# Substitutions in a minibinder against a 3-dehydroquinate synthase C-terminal domain-containing protein

The target was a 3-dehydroquinate synthase C-terminal domain-containing protein from the Parcubacteria group.

Target sequence: MGSLSSEQVVDGLGEILKAGLIKDPSILSLLKKEKISTLIKSKHLESLIKKAIQVKAYYIDQDFKDTGVRQILNFGHTIGHALELKYKISHGRAVLIGMLQELKLAETLGKTLPIIRRDLISLIENLGIKIDRKLTPDVKTLLHDKKLAGKYIALPIIMRPGKAKLLKLNFKEVVKALKTLRL

Starting minibinder: DLEELLREVLRLYERRRGSRLRLRRSYDGRGRAGTRHVRDDDLDYLDELMPFVRFLAAIIKARRQ

Folding the sequences together gives this model.
């Protein structure tokens, strides 16, 4: 990647991957055909970016009525922010790890299928992005908003590729699952 | 055409910037703890599009070399 910053690439690809998981699974299908060495010249790159922007625009425009659905854009950022603060890693890498850990959390709670996380790991590896899968979030940082929401926490959950819902989850079950988190 | 796409993204940014002036949560390095009273369930449109602007600009520059 000539003058291209690796962190700018990771940030951009992370947002594209998130858009695919939460709303538009055609993004994931297109990315399966790419490697980082060919991505800059790929005829699909413009389409990938357009699709990802359209996903963000969709959620931003929908949330004008204060319905909370825009919180789905936070997928990966709940755990990712905690990791970024704890380990001082780059934003894009923190969000990628956060997405993997949020998928694993949902699997542990019986809300999604392991194949989604395994496919995301494969996409990240094929893109040549290195992430530290052993990092663990600080549970206190994650649960700060819990006191404001009572015994439940709302998290974006990927039900299947391209389909996300904001689910109210039992706080104690979430904490238990976080303590057993393995990627 | 990536340059056309970048111009389109910048137009979307300009349109949204003018119509959405929101109180941003202050942050102090601890996330959302300091802004719990402020409505911030709406993300700043600039914050959401900026990774794509930077990515596009970097790729366009790389392709010109």
């Amino acid at each position: 990647m000539g003058s291209l910053s690796s962190e700018q690439v990771v940030d951009g690809l992370g947002e594209i991957l998130k858009a695919g998981l939460i709303k538009d699974p055609s993004i994931l299908s297109l990315l399966k055909k790419e490697k980082i060495s060919t991505l800059i010249k790929s005829k699909h790159l413009e389409s990938l970016i357009k699709k990802a922007i359209q996903v963000k625009a969709y959620y931003i425009d929908q949330d004008f009525k204060d319905t909370g659905v825009r919180q789905i854009l936070n997928f990966g950022h709940t755990i990712g922010h905690a990791l970024e603060l704890k380990y001082k890693i780059s934003h894009g890498r923190a969000v990628l790890i956060g997405m993997l850990q949020e998928l694993k959390l949902a699997e542990t709670l019986g809300k999604t299928l392991p194949i989604i996380r395994r496919d995301l790991i494969s996409l990240i590896e094929n893109l040549g992005i290195k992430i530290d899968r052993k990092l663990t979030p600080d549970v206190k940082t994650l649960l700060h908003d819990k006191k404001l929401a009572g015994k439940y926490i709302a998290l974006p959950i990927i039900m299947r590729p391209g389909k996300a819902k904001l689910l109210k989850l039992n706080f104690k079950e979430v904490v238990k699952a976080l303590k057993t988190l393995r990627l | 055409d990536l340059e056309e796409l970048l111009r389109e993204v910048l137009r979307l940014y300009e349109r949204r910037r003018g119509s959405r002036l929101r109180l941003r949560r202050s942050y102090d390095g601890r996330g959302r703890a300091g802004t719990r009273h402020v409505r911030d369930d709406d993300l700043d449109y600039l914050d959401e599009l900026m990774p794509f602007v930077r990515f596009l600009a970097a790729i366009i520059k790389a392709r010109r070399q």

All structures here were computer models, and every effect on binding was predicted from them rather than measured.

## F52Q and I59Q

Replacing F52 and I59 in the binder's second helix with glutamine gave a far poorer predicted binder, and the starting design remained the baseline. F52 had rested against the target's E15, I49, A52, I53 and K56, and I59 against its L4 and L45. The mutant could not be placed reliably on the target. Polar amides probably suited these largely hydrophobic surfaces badly, although the effects of the two substitutions could not be separated.

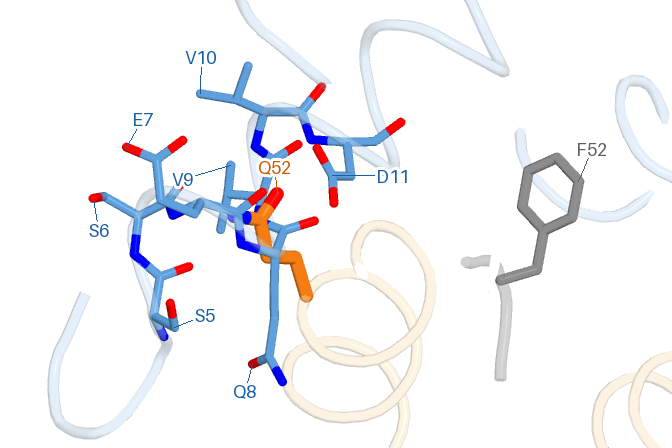
F52Q is overlaid on the earlier design's pose near the target's S5, Q8 and V9, with the old side chain in gray, the new one in orange and target residues in blue. Each close-up shows one of several predicted models, with close polar atoms joined by dashes; only those that persist from model to model count as bonds in the text.

## A33L

A33L, in a binder loop, left predicted affinity about the same and was not kept. Neither alanine nor leucine made a lasting contact with the target, so the added hydrophobic bulk apparently had nothing to cover.

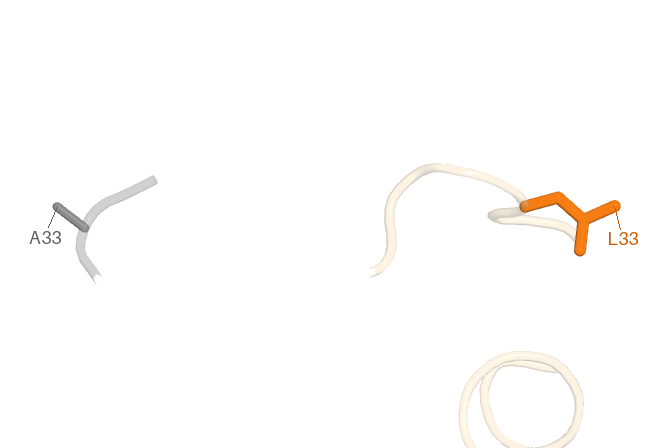
A33L is shown with the old binder overlaid on the new pose and no target residue near enough to draw.

## D42Y and R63I

With D42Y and R63I in the second helix, predicted binding hardly moved, and the baseline stood. Binder position 42 had no stable contact as either residue. R63 had lain against the target's I40 and hydrogen-bonded to its backbone, and isoleucine did neither. The pose also shifted, taking the binder's I59 off the target's L4 and L45. The contacts did not explain why these losses cost so little.

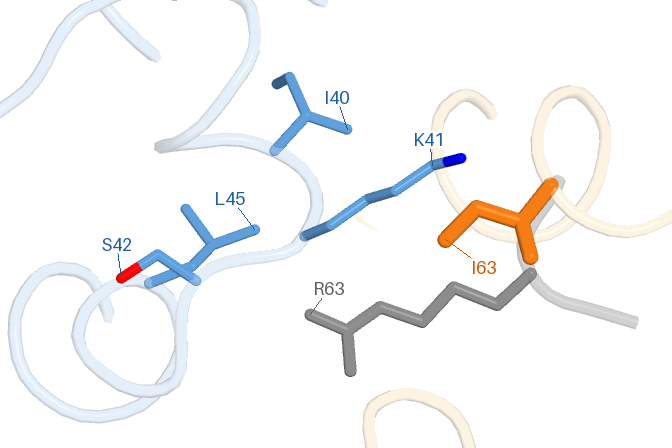
R63I appears beside the target's I40, K41, S42 and L45.

## R39W

The loop substitution R39W performed about as well as the baseline in silico and was set aside. Neither side chain engaged the target consistently. The pose moved, with the binder's P51 trading the target's E15 for H91 and the binder's F55 leaving the target's L45, but the rearrangement brought no net predicted benefit.

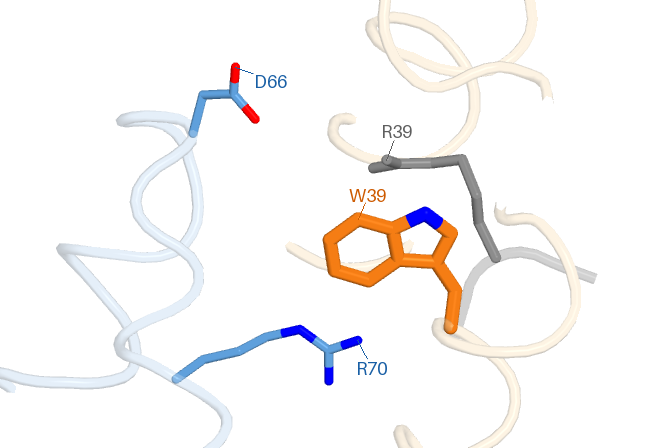
R39W is shown with the target's D66 and R70.

## D1S and R32F

The predicted effect of D1S at the binder's N-terminus and R32F in a loop was neutral, so neither was retained. Serine preserved the backbone hydrogen bond from position 1 to the target's E46, as would be expected of a bond that did not depend on the side chain. Position 32 formed no persistent contact before or after. The binder's E48 gained packing against the target's L73, to no evident advantage.

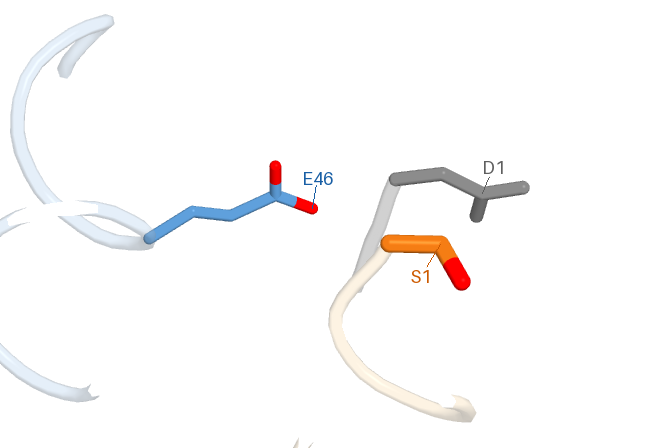
D1S is shown next to the target's E46.

## A62I

Predicted affinity rose with A62I, near the end of the second helix, and this mutant became the baseline. Alanine had only grazed the target's S3, whereas isoleucine reached the target's I40. The larger, branched side chain probably helped by covering a hydrophobic surface that a methyl group could not. The gain came despite a shift in pose that separated the binder's I59 from the target's L4.

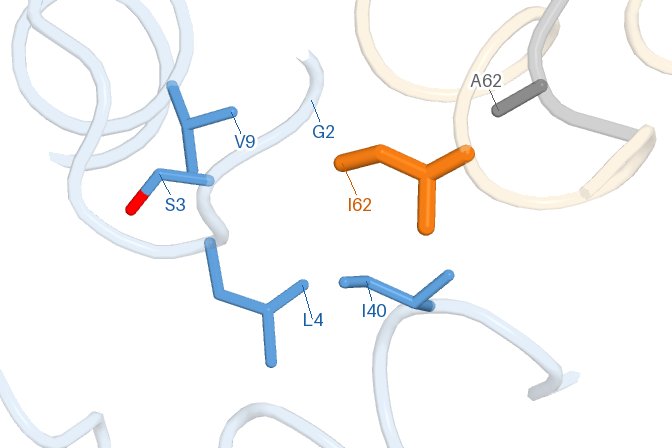
A62I is shown among the target's S3, L4, V9 and I40.

## D41R and K61R

Adding D41R and K61R, both in the second helix, made little difference to predicted binding, and the A62I baseline was kept. Binder position 41 lay against the target's I60 with either charge, and position 61 held no regular contact. Elsewhere, the binder's D44 and E48 gained packing against I60, and its Y45 formed a hydrogen bond to the target's D61. These additions did not translate into a better prediction.

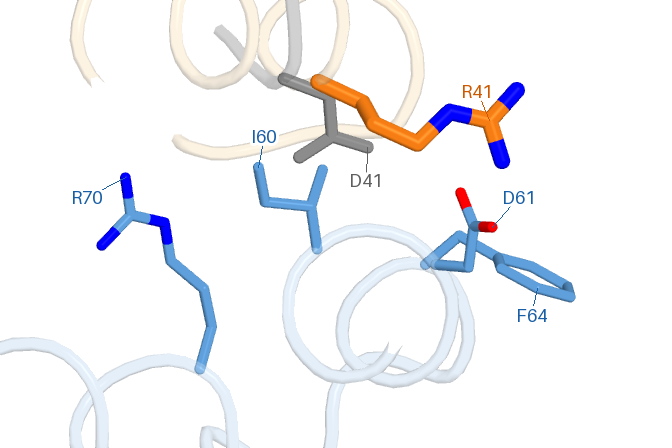
D41R is shown with the target's I60, D61, F64 and R70.

## K61R

On its own, K61R was neither a better nor a poorer predicted binder, and the baseline did not change. Lysine had made no stable contact, and arginine merely brushed the target's S5 and Q8, while the binder's I62 picked up the target's M1. Exchanging one long, positive side chain for another at the interface's edge seemed to matter little.

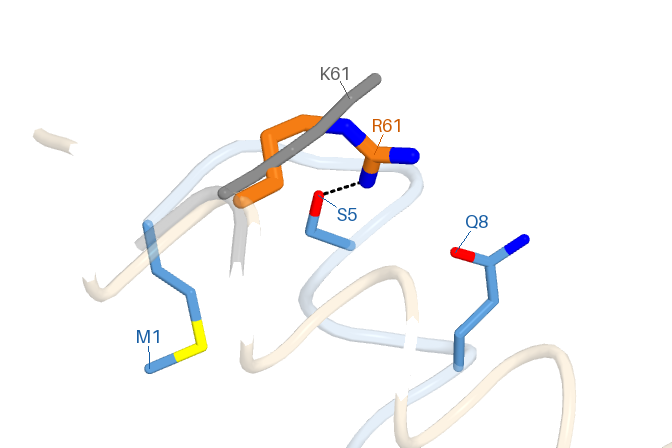
K61R appears near the target's M1, S5 and Q8.

## L12E, L49F and K61R

The mutant combining L12E in the first helix with L49F and K61R in the second outperformed the baseline in silico, and all three substitutions were carried forward. The binder's L49 had touched only the target's I53, but phenylalanine extended across I53, A57 and I60, a nonpolar stretch well suited to a broad ring. Binder positions 12 and 61 made no lasting contacts.

Salt bridges also appeared from the binder's R20 to the target's D61 and from its D42 to the target's R70. The binder's Y45 moved from the target's I60 to L73, and its L5 left the target's E46. Since K61R alone had been neutral, L49F was a plausible source of the gain, but no mutant separated it from L12E.

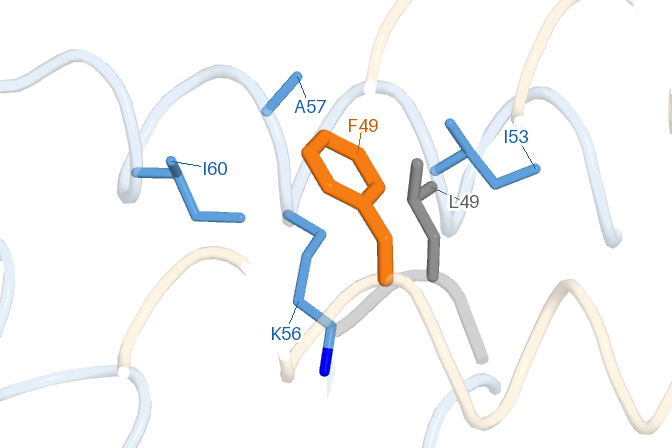
L49F is shown against the target's I53, K56, A57 and I60.

## L5F

Predicted binding was weaker with L5F, in the first helix, and the substitution was dropped. Leucine had packed against the target's I49 and K50, and phenylalanine kept both and added E46. The binder's L23, Y45 and E48 gained packing too. However, the binder's D1 lost its backbone hydrogen bond to E46, and its D41 and D42 lost their salt bridges to the target's R70. The bulkier ring may have altered how the binder sat, buying local contact at the expense of polar interactions elsewhere.

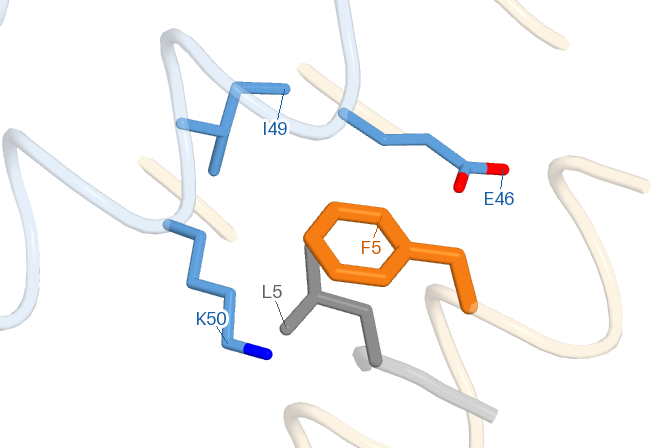
L5F is shown with the target's E46, I49 and K50.

## R16F and H37E

Predicted affinity fell sharply when R16F in the first helix was paired with H37E in a loop, and neither was adopted. The binder's R16 had formed a salt bridge with the target's D61. Phenylalanine, unable to pair with a carboxylate, lay against the target's I60 instead. Binder position 37 had no stable contact in either form.

The salt bridges from the binder's R20 to the target's D61, and from its D41 and D42 to the target's R70, also disappeared. New packing by the binder's L5 and L23 did not compensate. The loss of charge pairing was a likely cause, though a contribution from H37E could not be excluded.

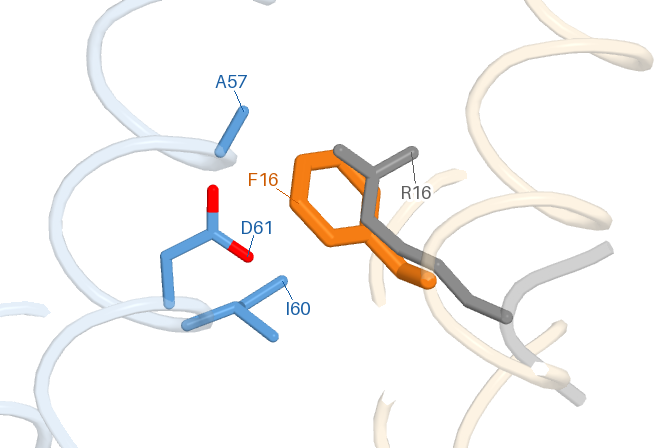
R16F appears beside the target's A57, I60 and D61.

## M50E

M50E, in the second helix, underperformed in silico and was discarded. Neither residue held a contact with the target, so the effect was presumably indirect. The binder's R20 lost its salt bridge to the target's D61, and its D42 and Y45 lost their hold on the target's R70, although its L5 and E48 gained some packing. A charge in place of methionine may have disturbed the binder's own packing, but the contacts could not establish that.

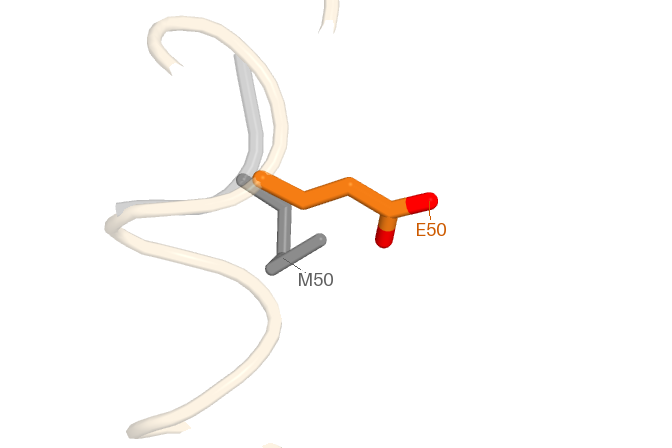
M50E is shown with no target residue close enough to be drawn.

## L5Q and F52M

L5Q in the first helix and F52M in the second together had a strongly negative predicted effect, leaving the baseline in place. Glutamine gave up leucine's packing against the target's I49 and K50 and only skimmed E46. Methionine kept the target's I53 and reached G12, I16 and I49, but abandoned E15, A52 and K56, which the ring had covered.

The binder's D1 lost its hydrogen bond to the target's E46, and its E48 gained a salt bridge to the target's R70 while its D41 lost one. Either the polar residue at position 5 or the missing ring at position 52 could have done the damage.

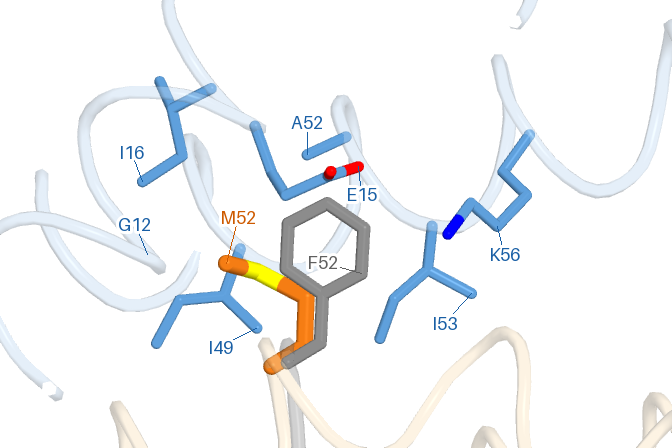
F52M is shown among the target's G12, E15, I16, I49, A52, I53 and K56.

## E48K, F52M and F55E

Three substitutions in the second helix, E48K, F52M and F55E, made predicted binding much weaker and were not taken further. No dependable pose emerged. In the baseline, the binder's E48 had formed a salt bridge with the target's K56, though it also sat near the like-charged E15. The binder's F55 had covered the target's V9, G12, L13, I16, L45 and I49.

Lysine at position 48 would have faced another positive charge, glutamate at 55 would have brought a charge into a hydrophobic patch, and position 52 again lost its ring. Each was a plausible liability, and none was tested alone.

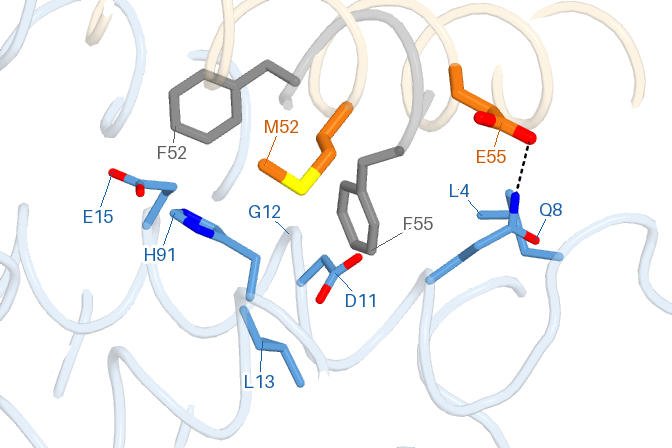
F55E and F52M are shown near the target's Q8, D11, G12, L13 and E15.

## R20M and F55M

R20M in the first helix with F55M in the second produced a better predicted binder, which became the baseline. The binder's R20 had formed a salt bridge with the target's D61 and a hydrogen bond to the backbone of I60, but had also sat near the positively charged R70. Methionine there made no lasting contact. At position 55, methionine retained the target's V9, G12, L13, I16 and I49 while releasing L45, which the binder's L2 now reached. The binder's L5 regained the target's E46.

A flexible, nonpolar side chain may have fitted the patch more comfortably, or removing R20 may have eased repulsion, although the binder's R36 now approached the target's R70. Neither substitution could be credited individually.

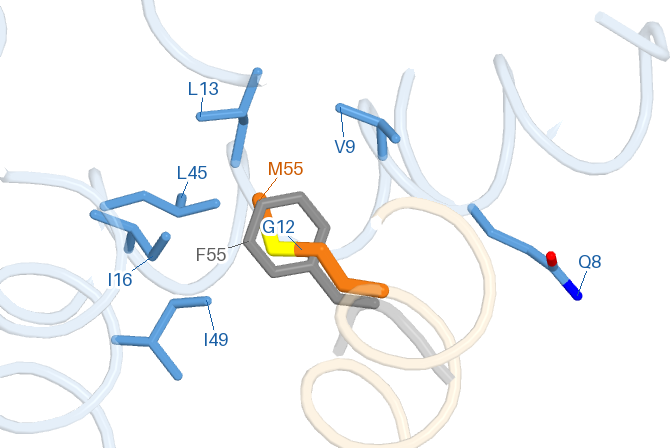
F55M is shown with the target's V9, G12, L13, I16, L45 and I49.

## The resulting design

The best design overall carried L12E, R20M, L49F, F55M, K61R and A62I. It was a far better predicted binder than the starting design, and its interface was modelled with confidence.

Final minibinder: DLEELLREVLREYERRRGSMLRLRRSYDGRGRAGTRHVRDDDLDYLDEFMPFVRMLAAIIRIRRQ

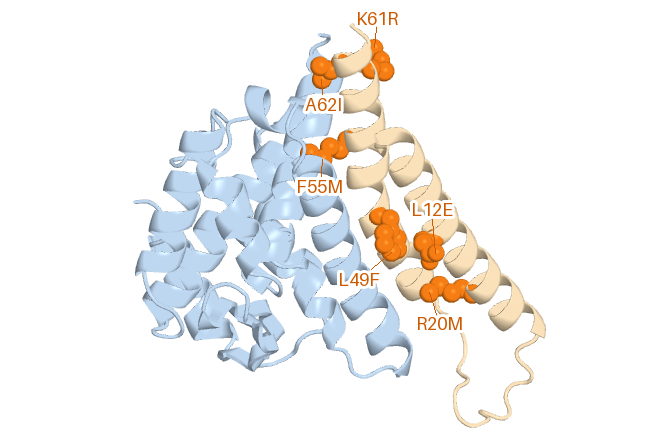
The whole final complex shows the target in pale blue and the binder in pale orange, with side chains that differ from the start as orange spheres.

## What the predictions favored

The predictions favored a hydrophobic face along the binder's second helix. F49 covered the target's I53, A57 and I60, F52 sat between its E15 and I53, and M55 filled the patch around its G12, I16 and I49. Farther along, the binder's I59 met the target's V9 and L45, and its I62 reached I40. A62I was the only substitution to raise predicted affinity on its own. In the first helix, leucine was preferred to phenylalanine at position 5, against the target's I49 and K50.

Complementary charges bordered this face. The binder's R16 paired with the target's D61, its D41 and D42 with R70, and its E48 with K18 and K56. The evidence for keeping R16 and E48 came from combined mutants, and changes at positions 41 and 42 had been tolerated on earlier baselines.

The predictions argued against polar or charged residues at binder positions 5, 52, 55 and 59, and against removing the ring at 52, although these changes were only tested in combination. They also disfavored glutamate at position 50, even though it made no steady contact with the target. Hydrophobic bulk at loop positions 32, 33 and 39 brought no predicted gain.